# Fitting a nanobody to a helical face of Cmr5

A site that mixes hydrophobic and charged side chains poses an awkward problem. Covering the nonpolar ones is favorable, but any charge buried along with them gives up water and needs a suitable partner in return. The target here, the CRISPR type III-B/RAMP module-associated protein Cmr5 from Caldicoprobacter faecalis, presents such a mixture on a mostly helical surface.

Target sequence: MYSSLESIINDVAFKIVERGVLADKGEIDNFLGVLSGDGVYAMWVYAKSKGKDEKLMNELKPVLQRIVPDKFRDGNDYESFFKEIAEDLPTLLFVKDILERILTYARYHAKAMEGSR

Starting nanobody: QVKLEESGGGLVQAGGSLRLSCAASERTFSTYYMAWFRQAPGAEREFVAVINQDGTRTYYADSVKGRFTISRDNAKVTVYLQMNNLKREDTAVYFCAVIVIIETGDGFRLKYYWGQGTQVTVSS

Computed backbone of the complex, before any changes:
Amino acid sequence: MYSSLESIINDVAFKIVERGVLADKGEIDNFLGVLSGDGVYAMWVYAKSKGKDEKLMNELKPVLQRIVPDKFRDGNDYESFFKEIAEDLPTLLFVKDILERILTYARYHAKAMEGSR
Amino acid sequence: QVKLEESGGGLVQAGGSLRLSCAASERTFSTYYMAWFRQAPGAEREFVAVINQDGTRTYYADSVKGRFTISRDNAKVTVYLQMNNLKREDTAVYFCAVIVIIETGDGFRLKYYWGQGTQVTVSS
């Protein structure tokens, strides 16, 4: 059961790097730092400040649709989504944990693609 | 299926302490999160605390921060709530929850398993 979730996480992480949504390991580290230190909503706002909110959310949609299908709806009202999950702290923790795994794996993929040790 | 047994509730004076325990009946039960909720008479059940799988992350309701501590023992599939400096407002039935990830036809969900509850009464 966890293995199929891990597969989806790896696929999304790979696509974030392959499609250039986050440019390099440094940018991924910045996003991961905001997510880990300030939370999910803060990471969304940070993405907006960098003009990357739409591209990032497009890659995250398949995961979010799978882990919060009853709260993640069609449309672009991501602010309402993040506020809604914040009212259910176990769900918020689950989303944060999954997004942290995605960014962590994306960092590994970005490092491997640089061809440096 | 999964049975949860809370213990440690009772009557305590304001300012006192209690430690709640909740154990799952199956030792091989896989858990992702463990949590405590409470329900006062005439109120909706409210969140108290949650702890992640390896115990490295905890979240608390604002009303209990600094006074309550959640912890877990994964070998025993047991969650604890240490409640210090208890107030009359803490009087409630306390429910433990074990939260697992399940795969459904449309994705992954958090599935809650609830205990029967244990009464905590804080007197003057």

Nothing here has been tested at the bench: the structures and all effects on binding are a model's predictions. Each step applies a mutation to the running best and is judged against it. Residues are numbered sequentially along each chain, without an antibody numbering scheme.

## CDR1 and the middle of CDR3

Step 1 is Tyr33→Leu in the binder's CDR1, and it is expected to help. The tyrosine lies against target Leu93 and Phe94, hydrogen bonding to their backbone and to target Asp97. Leucine gives all that up and rests on target Pro90. Meanwhile, binder Tyr32 takes over the hydrogen bond to Asp97, and binder Arg109 loses its salt bridge to target Asp70.

A plausible reading is that a smaller, nonpolar residue fits this spot better while its neighbor satisfies the carboxylate. Leu33 is carried forward.

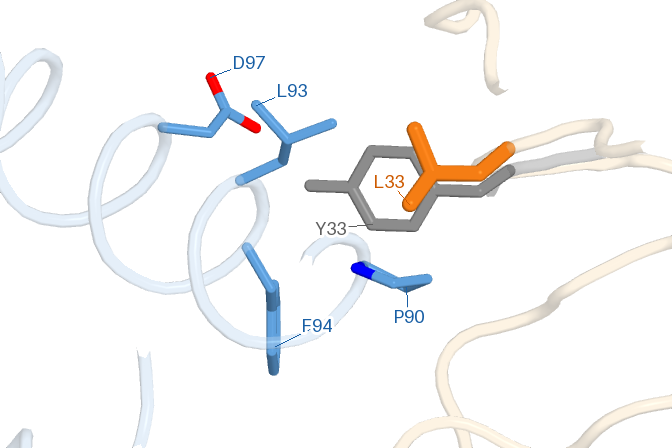
Tyr33→Leu, with the old side chain in gray, the new one in orange, and target Pro90, Leu93, Phe94 and Asp97 in blue. These views use one predicted model apiece and draw its polar contacts as dashes; the text counts only contacts that most of the models share.

Step 2, Asp106→Glu in CDR3, leaves predicted binding about the same. Aspartate only grazes target Arg66, and the longer glutamate brushes target Gln65, Arg66 and Pro69. Binder Glu103 gains a salt bridge to Arg66 and binder Phe108 meets target Phe94, yet these added contacts bring no net benefit. Asp106 stays.

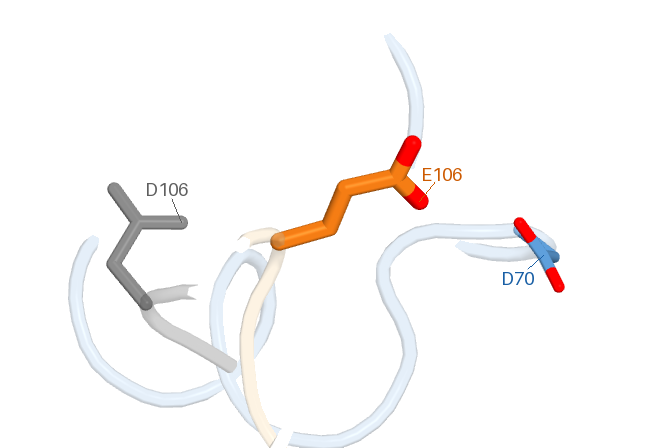
Asp106→Glu near target Asp70, with the old binder laid onto the new pose.

Step 3, Glu103→Thr, gives a predicted gain. The glutamate hydrogen bonds to target Ser4, whereas threonine scarcely reaches target Met1. Elsewhere, binder Phe47 and Val50 settle onto target Pro90, and binder Arg57 finds the backbone of target Ser36. Binder Tyr59 loses a hydrogen bond to target Lys96, and binder Ile101 and Phe108 lose contacts with target Tyr2.

Releasing the target's N-terminus may let the nanobody sit better around Pro90, though removing a charge from the interface could also contribute. The running best now carries Tyr33→Leu + Glu103→Thr.

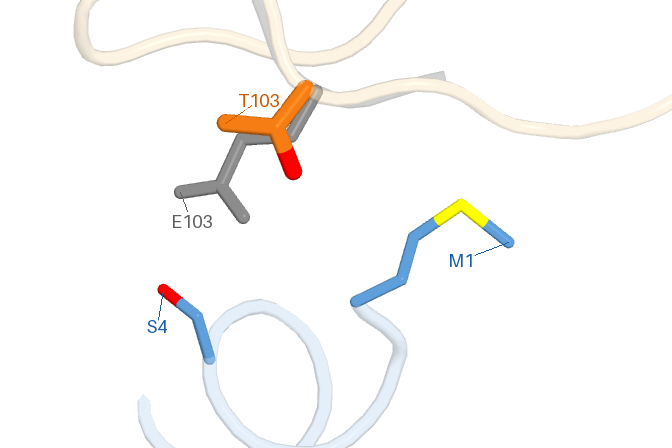
Glu103→Thr beside target Met1 and Ser4.

Step 4 makes the reversion Leu33→Tyr, and the predicted loss is large. Leucine's contacts with target Pro90 and Leu93 give way to the tyrosine's original network with target Leu93, Phe94 and Asp97. The salt bridge from binder Arg109 to target Asp70 returns, but binder Tyr32 lets go of Asp97 and binder Arg57 loses its hydrogen bond to target Ser36.

Leucine is thus preferred with either residue at binder position 103, and it stays. The tyrosine looks well connected, but apparently at its neighbor's expense.

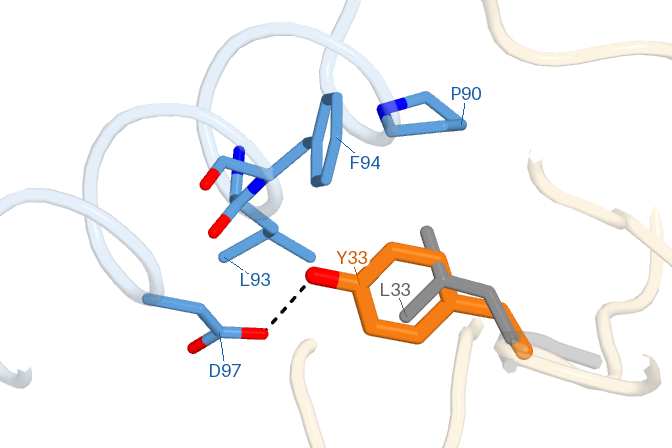
Leu33→Tyr with target Pro90, Leu93, Phe94 and Asp97.

## CDR3 against target Arg66 and Phe94

Step 5 tries Asp106→Glu with Thr103 now in place, and here it is expected to hurt. In the running best, binder Asp106 has a backbone hydrogen bond with target Arg66. Glutamate replaces it with a salt bridge, while binder Val50 comes off target Pro90.

A salt bridge from a flexible side chain may not repay those losses, so the aspartate's shorter reach could suit this pose. Asp106 is kept. The same mutation is neutral in step 2, which shows how an outcome can depend on the rest of the design.

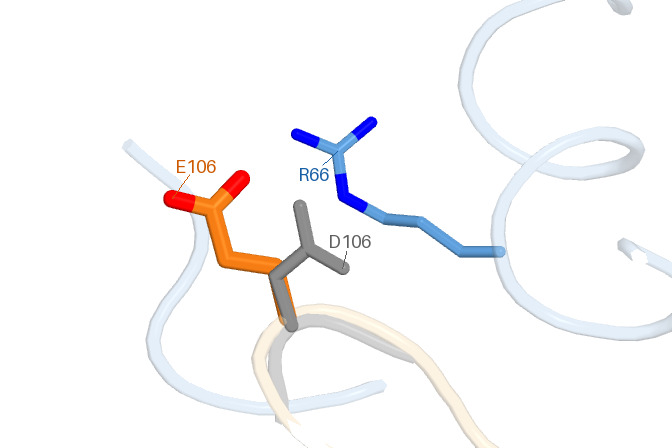
Asp106→Glu next to target Arg66.

Step 6, Ile101→Lys, brings a large predicted loss. Isoleucine sits against target Phe94, and with lysine the model cannot place the nanobody reliably, so there are no new contacts to interpret. Putting a charge into a nonpolar contact is one likely cost, and losing the branched shape is another.

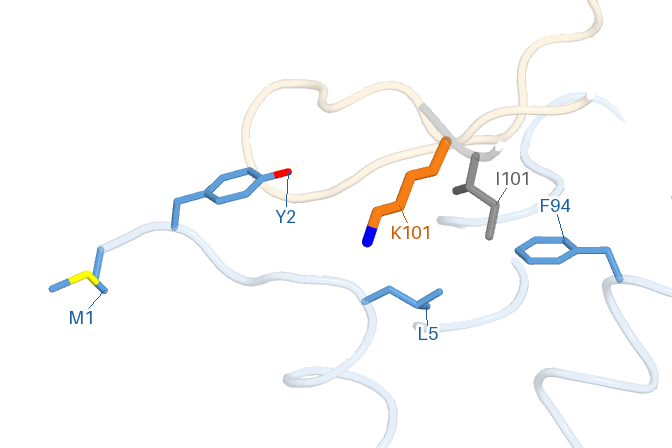
Ile101→Lys with target Met1, Tyr2, Leu5 and Phe94.

In step 7, Leu110→Tyr is expected to hurt badly. This binder leucine also leans on target Phe94, and the variant yields no trustworthy complex. Aromatic rings can pair well, but tyrosine's rigid ring and hydroxyl may not fit the space that leucine occupies.

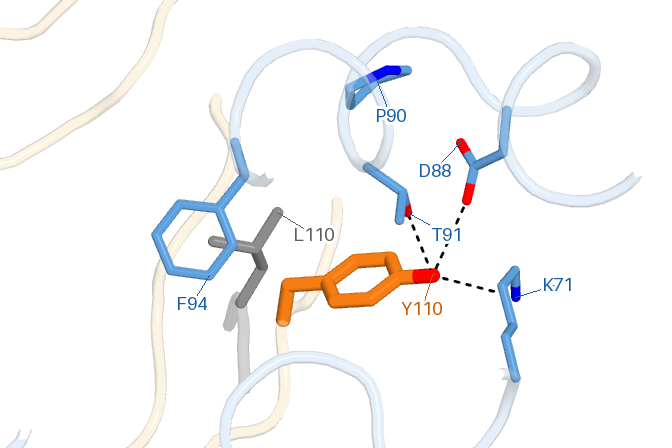
Leu110→Tyr with target Lys71, Asp88, Pro90, Thr91 and Phe94.

Step 8, Asp106→Thr, makes no appreciable predicted difference. The backbone hydrogen bond with target Arg66 fades to a glancing contact. Neither that bond nor the negative charge seems essential, which suggests that the loss in step 5 has more to do with accommodating glutamate. The running best is unchanged.

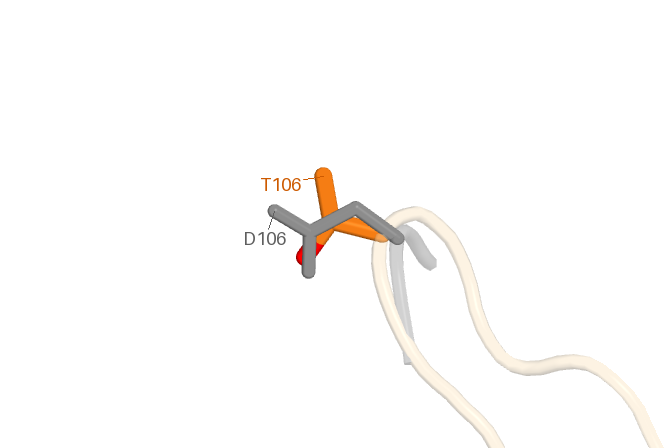
Asp106→Thr, with no target residue close enough to be drawn.

Step 9 is Ile101→Leu, a large predicted loss. The isoleucine's contact with target Phe94 gives way to a binding arrangement too uncertain to read. The two residues are isomers of similar hydrophobicity, so charge cannot explain this result. Isoleucine branches next to the backbone, and that geometry may matter for meeting the ring or for shaping CDR3.

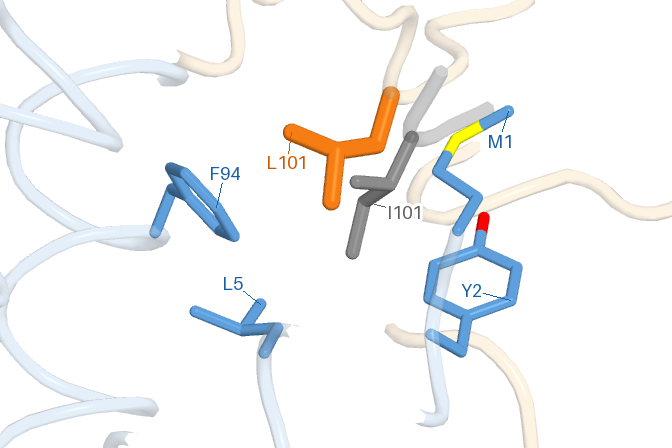
Ile101→Leu near target Met1, Tyr2, Leu5 and Phe94.

Step 10, Leu110→Ala, is expected to hurt a great deal. Alanine still touches target Phe94 and also reaches target Ile67, but the nanobody shifts. Binder Tyr32 picks up target Leu5, Ile98 and Arg101, while binder Leu33, Phe47 and Val50 all leave target Pro90. The binder may be moving to fill the room left by the smaller side chain, sacrificing its cover of the proline.

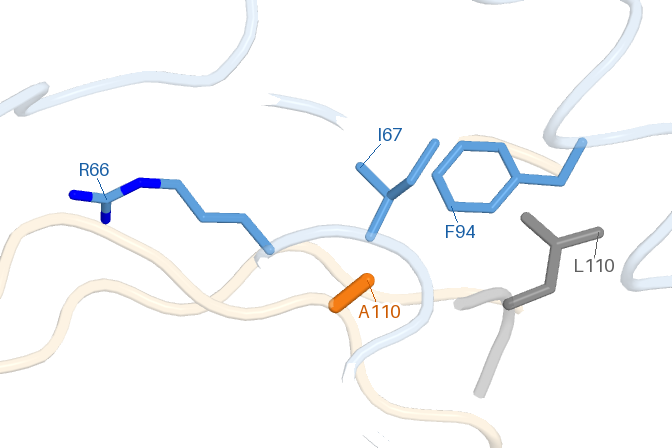
Leu110→Ala with target Arg66, Ile67 and Phe94, the old binder laid onto the new pose.

With Leu110→Ser in step 11, the predicted loss is again large. Leucine's contact with target Phe94 has no dependable counterpart, because the variant cannot be docked with confidence. Serine is small and polar, offering the ring little nonpolar surface. Taken with tyrosine and alanine, it suggests that this position needs both leucine's size and its aliphatic character.

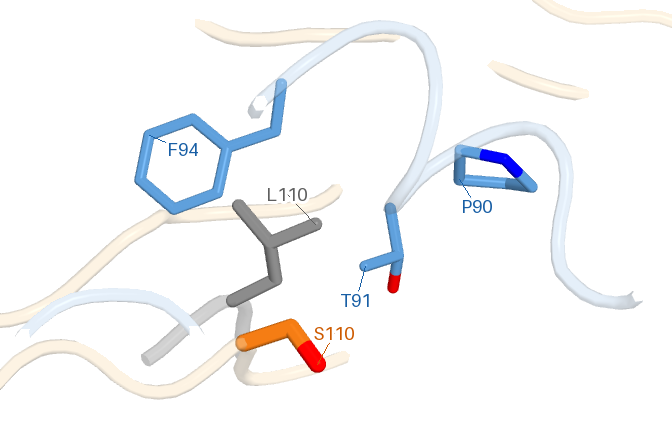
Leu110→Ser with target Pro90, Thr91 and Phe94, the variant laid onto the earlier design's pose.

Step 12, Ile101→Gln, carries a heavy predicted loss. Glutamine lies against target Phe94 as isoleucine does, but binder Tyr32 no longer packs against target Asp97, and binder Arg57 loses its hydrogen bond to target Ser36. Merely touching the ring appears insufficient. Since charged, polar and isomeric replacements all fare poorly, isoleucine's particular shape is the likeliest common factor. Ile101 and Leu110 both remain in the running best.

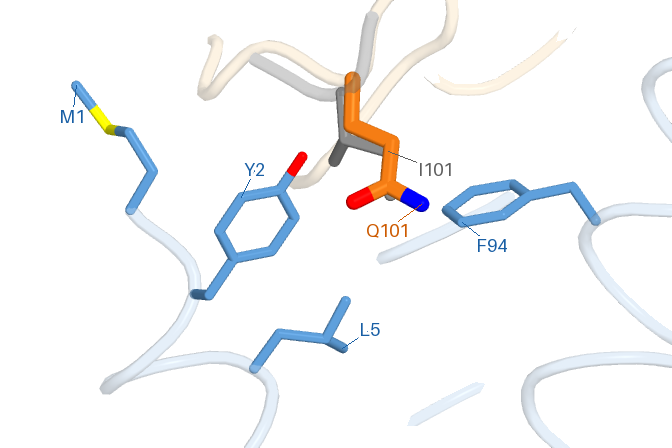
Ile101→Gln alongside target Met1, Tyr2, Leu5 and Phe94.

## CDR1 and the base of CDR3

Step 13, Tyr32→Val, is expected to hurt severely. The tyrosine rests on target Phe94 and Asp97 and hydrogen bonds to the latter, while valine makes no lasting contact with the target. Binder Asn52 picks up a hydrogen bond to Asp97, and binder Arg57 loses its bond to target Ser36. The substitute hydrogen bond does not rescue the design, so the ring's reach and packing probably matter too. Tyr32 stays.

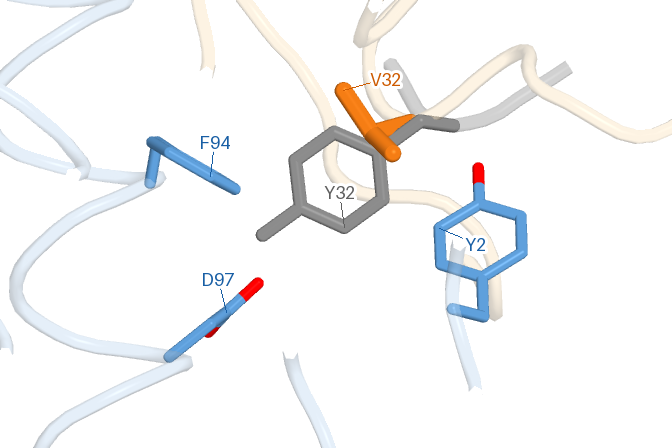
Tyr32→Val with target Tyr2, Phe94 and Asp97.

In step 14, Tyr112→Ser produces a large predicted loss. The tyrosine only skims target Asp88 and Pro90, and serine still skims Pro90, so the direct contacts explain little. The whole binder moves, however: its Phe47 and Val50 leave Pro90, and its Arg57 loses the bond to target Ser36. Tyr112, which is retained, may act as a support that holds CDR3 in position.

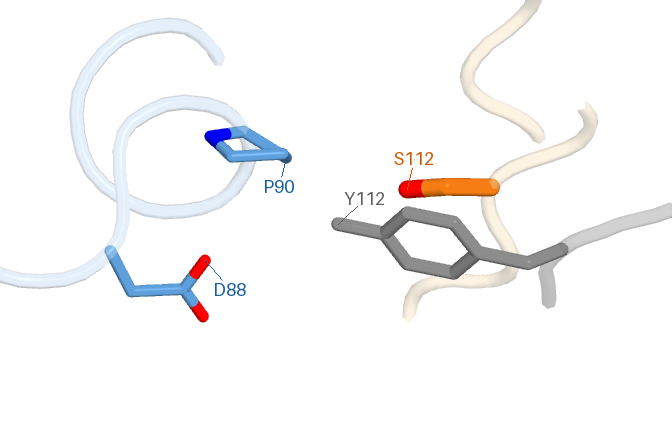
Tyr112→Ser near target Asp88 and Pro90.

Step 15 is Ile99→Val, and it is expected to hurt greatly. Isoleucine contacts target Pro90, whereas the valine variant has no reliable placement on the target. Valine keeps the branching and is just one carbon smaller. That carbon may be needed against the proline or within the binder's own packing, and the contacts cannot say which. Ile99 is kept.

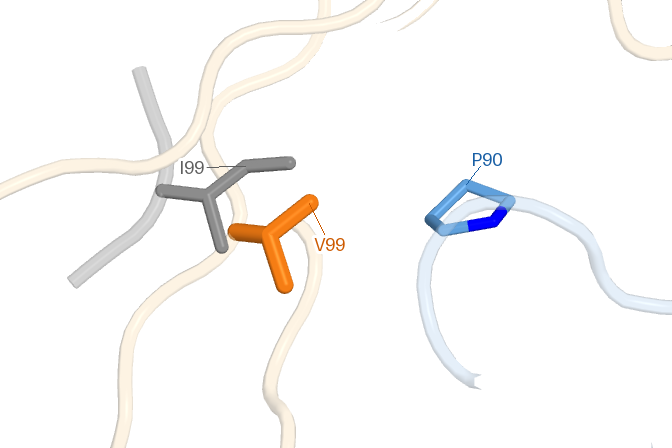
Ile99→Val beside target Pro90.

## CDR2 around target Leu93

Step 16, Tyr59→Pro, is predicted to be roughly neutral. Tyrosine spans target Leu89, Leu92 and Leu93, while proline keeps only Leu93, and binder Tyr32 loses its packing against target Asp97. The contacts do not explain why so drastic a change is tolerated, but they warn against judging a residue's importance by how much it touches. The running best keeps Tyr59.

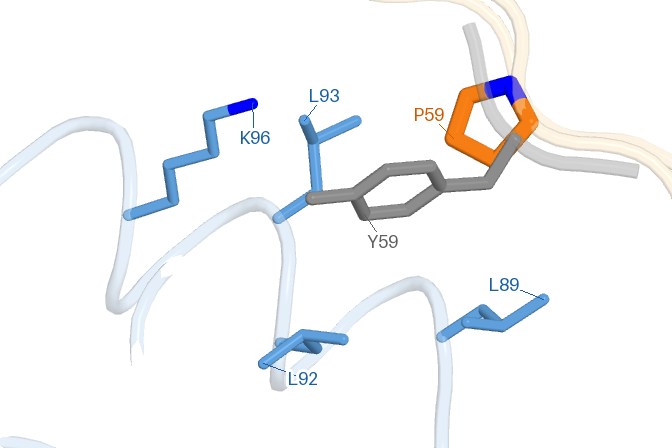
Tyr59→Pro with target Leu89, Leu92, Leu93 and Lys96.

Step 17, Arg57→Ser, yields a predicted gain. The arginine lies against target Ser36 and Leu93, hydrogen bonds to the Ser36 backbone and forms a salt bridge with target Glu100, but it also sits close to the positive charge of target Lys96. Serine makes only faint contact with Leu93, Lys96 and Glu100.

Relief from that repulsion, and from the cost of ordering and desolvating a long side chain, plausibly outweighs the lost bonds. The result also suggests that losing the Ser36 hydrogen bond is more symptom than cause in earlier steps. Ser57 is carried forward.

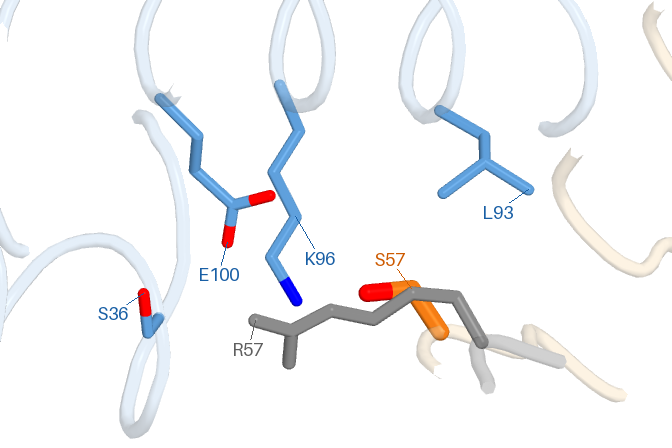
Arg57→Ser with target Ser36, Leu93, Lys96 and Glu100.

## The interface as a whole

The overall best design is Tyr33→Leu + Arg57→Ser + Glu103→Thr. It shows a large predicted gain over the starting nanobody, and its interface is modelled with confidence.

Final sequence: QVKLEESGGGLVQAGGSLRLSCAASERTFSTYLMAWFRQAPGAEREFVAVINQDGTSTYYADSVKGRFTISRDNAKVTVYLQMNNLKREDTAVYFCAVIVIITTGDGFRLKYYWGQGTQVTVSS

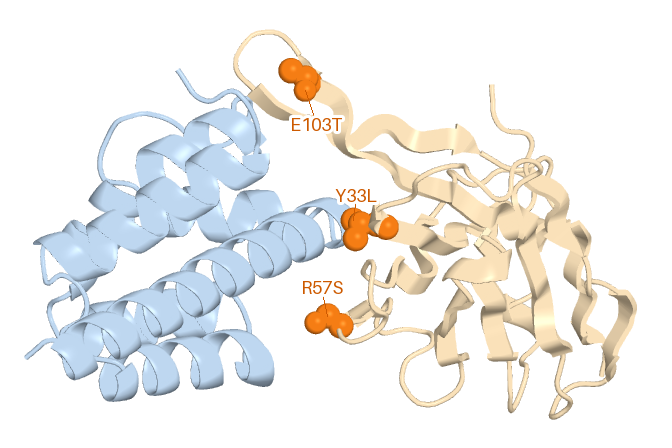
The whole final complex, with the target in pale blue, the binder in pale orange, and binder Leu33, Ser57 and Thr103 as orange spheres.

The predictions favor a closely fitted, nonpolar cover over target Pro90, Leu93 and Phe94. Binder Leu33, Phe47 and Val50 surround the proline, Ile101 and Leu110 meet the phenylalanine, and Tyr32 adds both a ring against Phe94 and a hydrogen bond to target Asp97. Binder Ile99 and Tyr112 are also worth preserving, probably as supports. Binder Phe108 reaches target Leu5, Arg66 and Ile67, although, like Phe47 and Val50, it is never tested by mutation.

At the polar margins, the model prefers small, uncharged side chains at binder positions 57 and 103, and it tolerates threonine at 106 and proline at 59. It disfavors tyrosine at 33, arginine beside target Lys96, glutamate at 106 once Thr103 is present, and every replacement tried at 99, 101 and 110, however conservative. On this surface, an extra hydrogen bond or salt bridge is not expected to make up for disturbing the hydrophobic fit.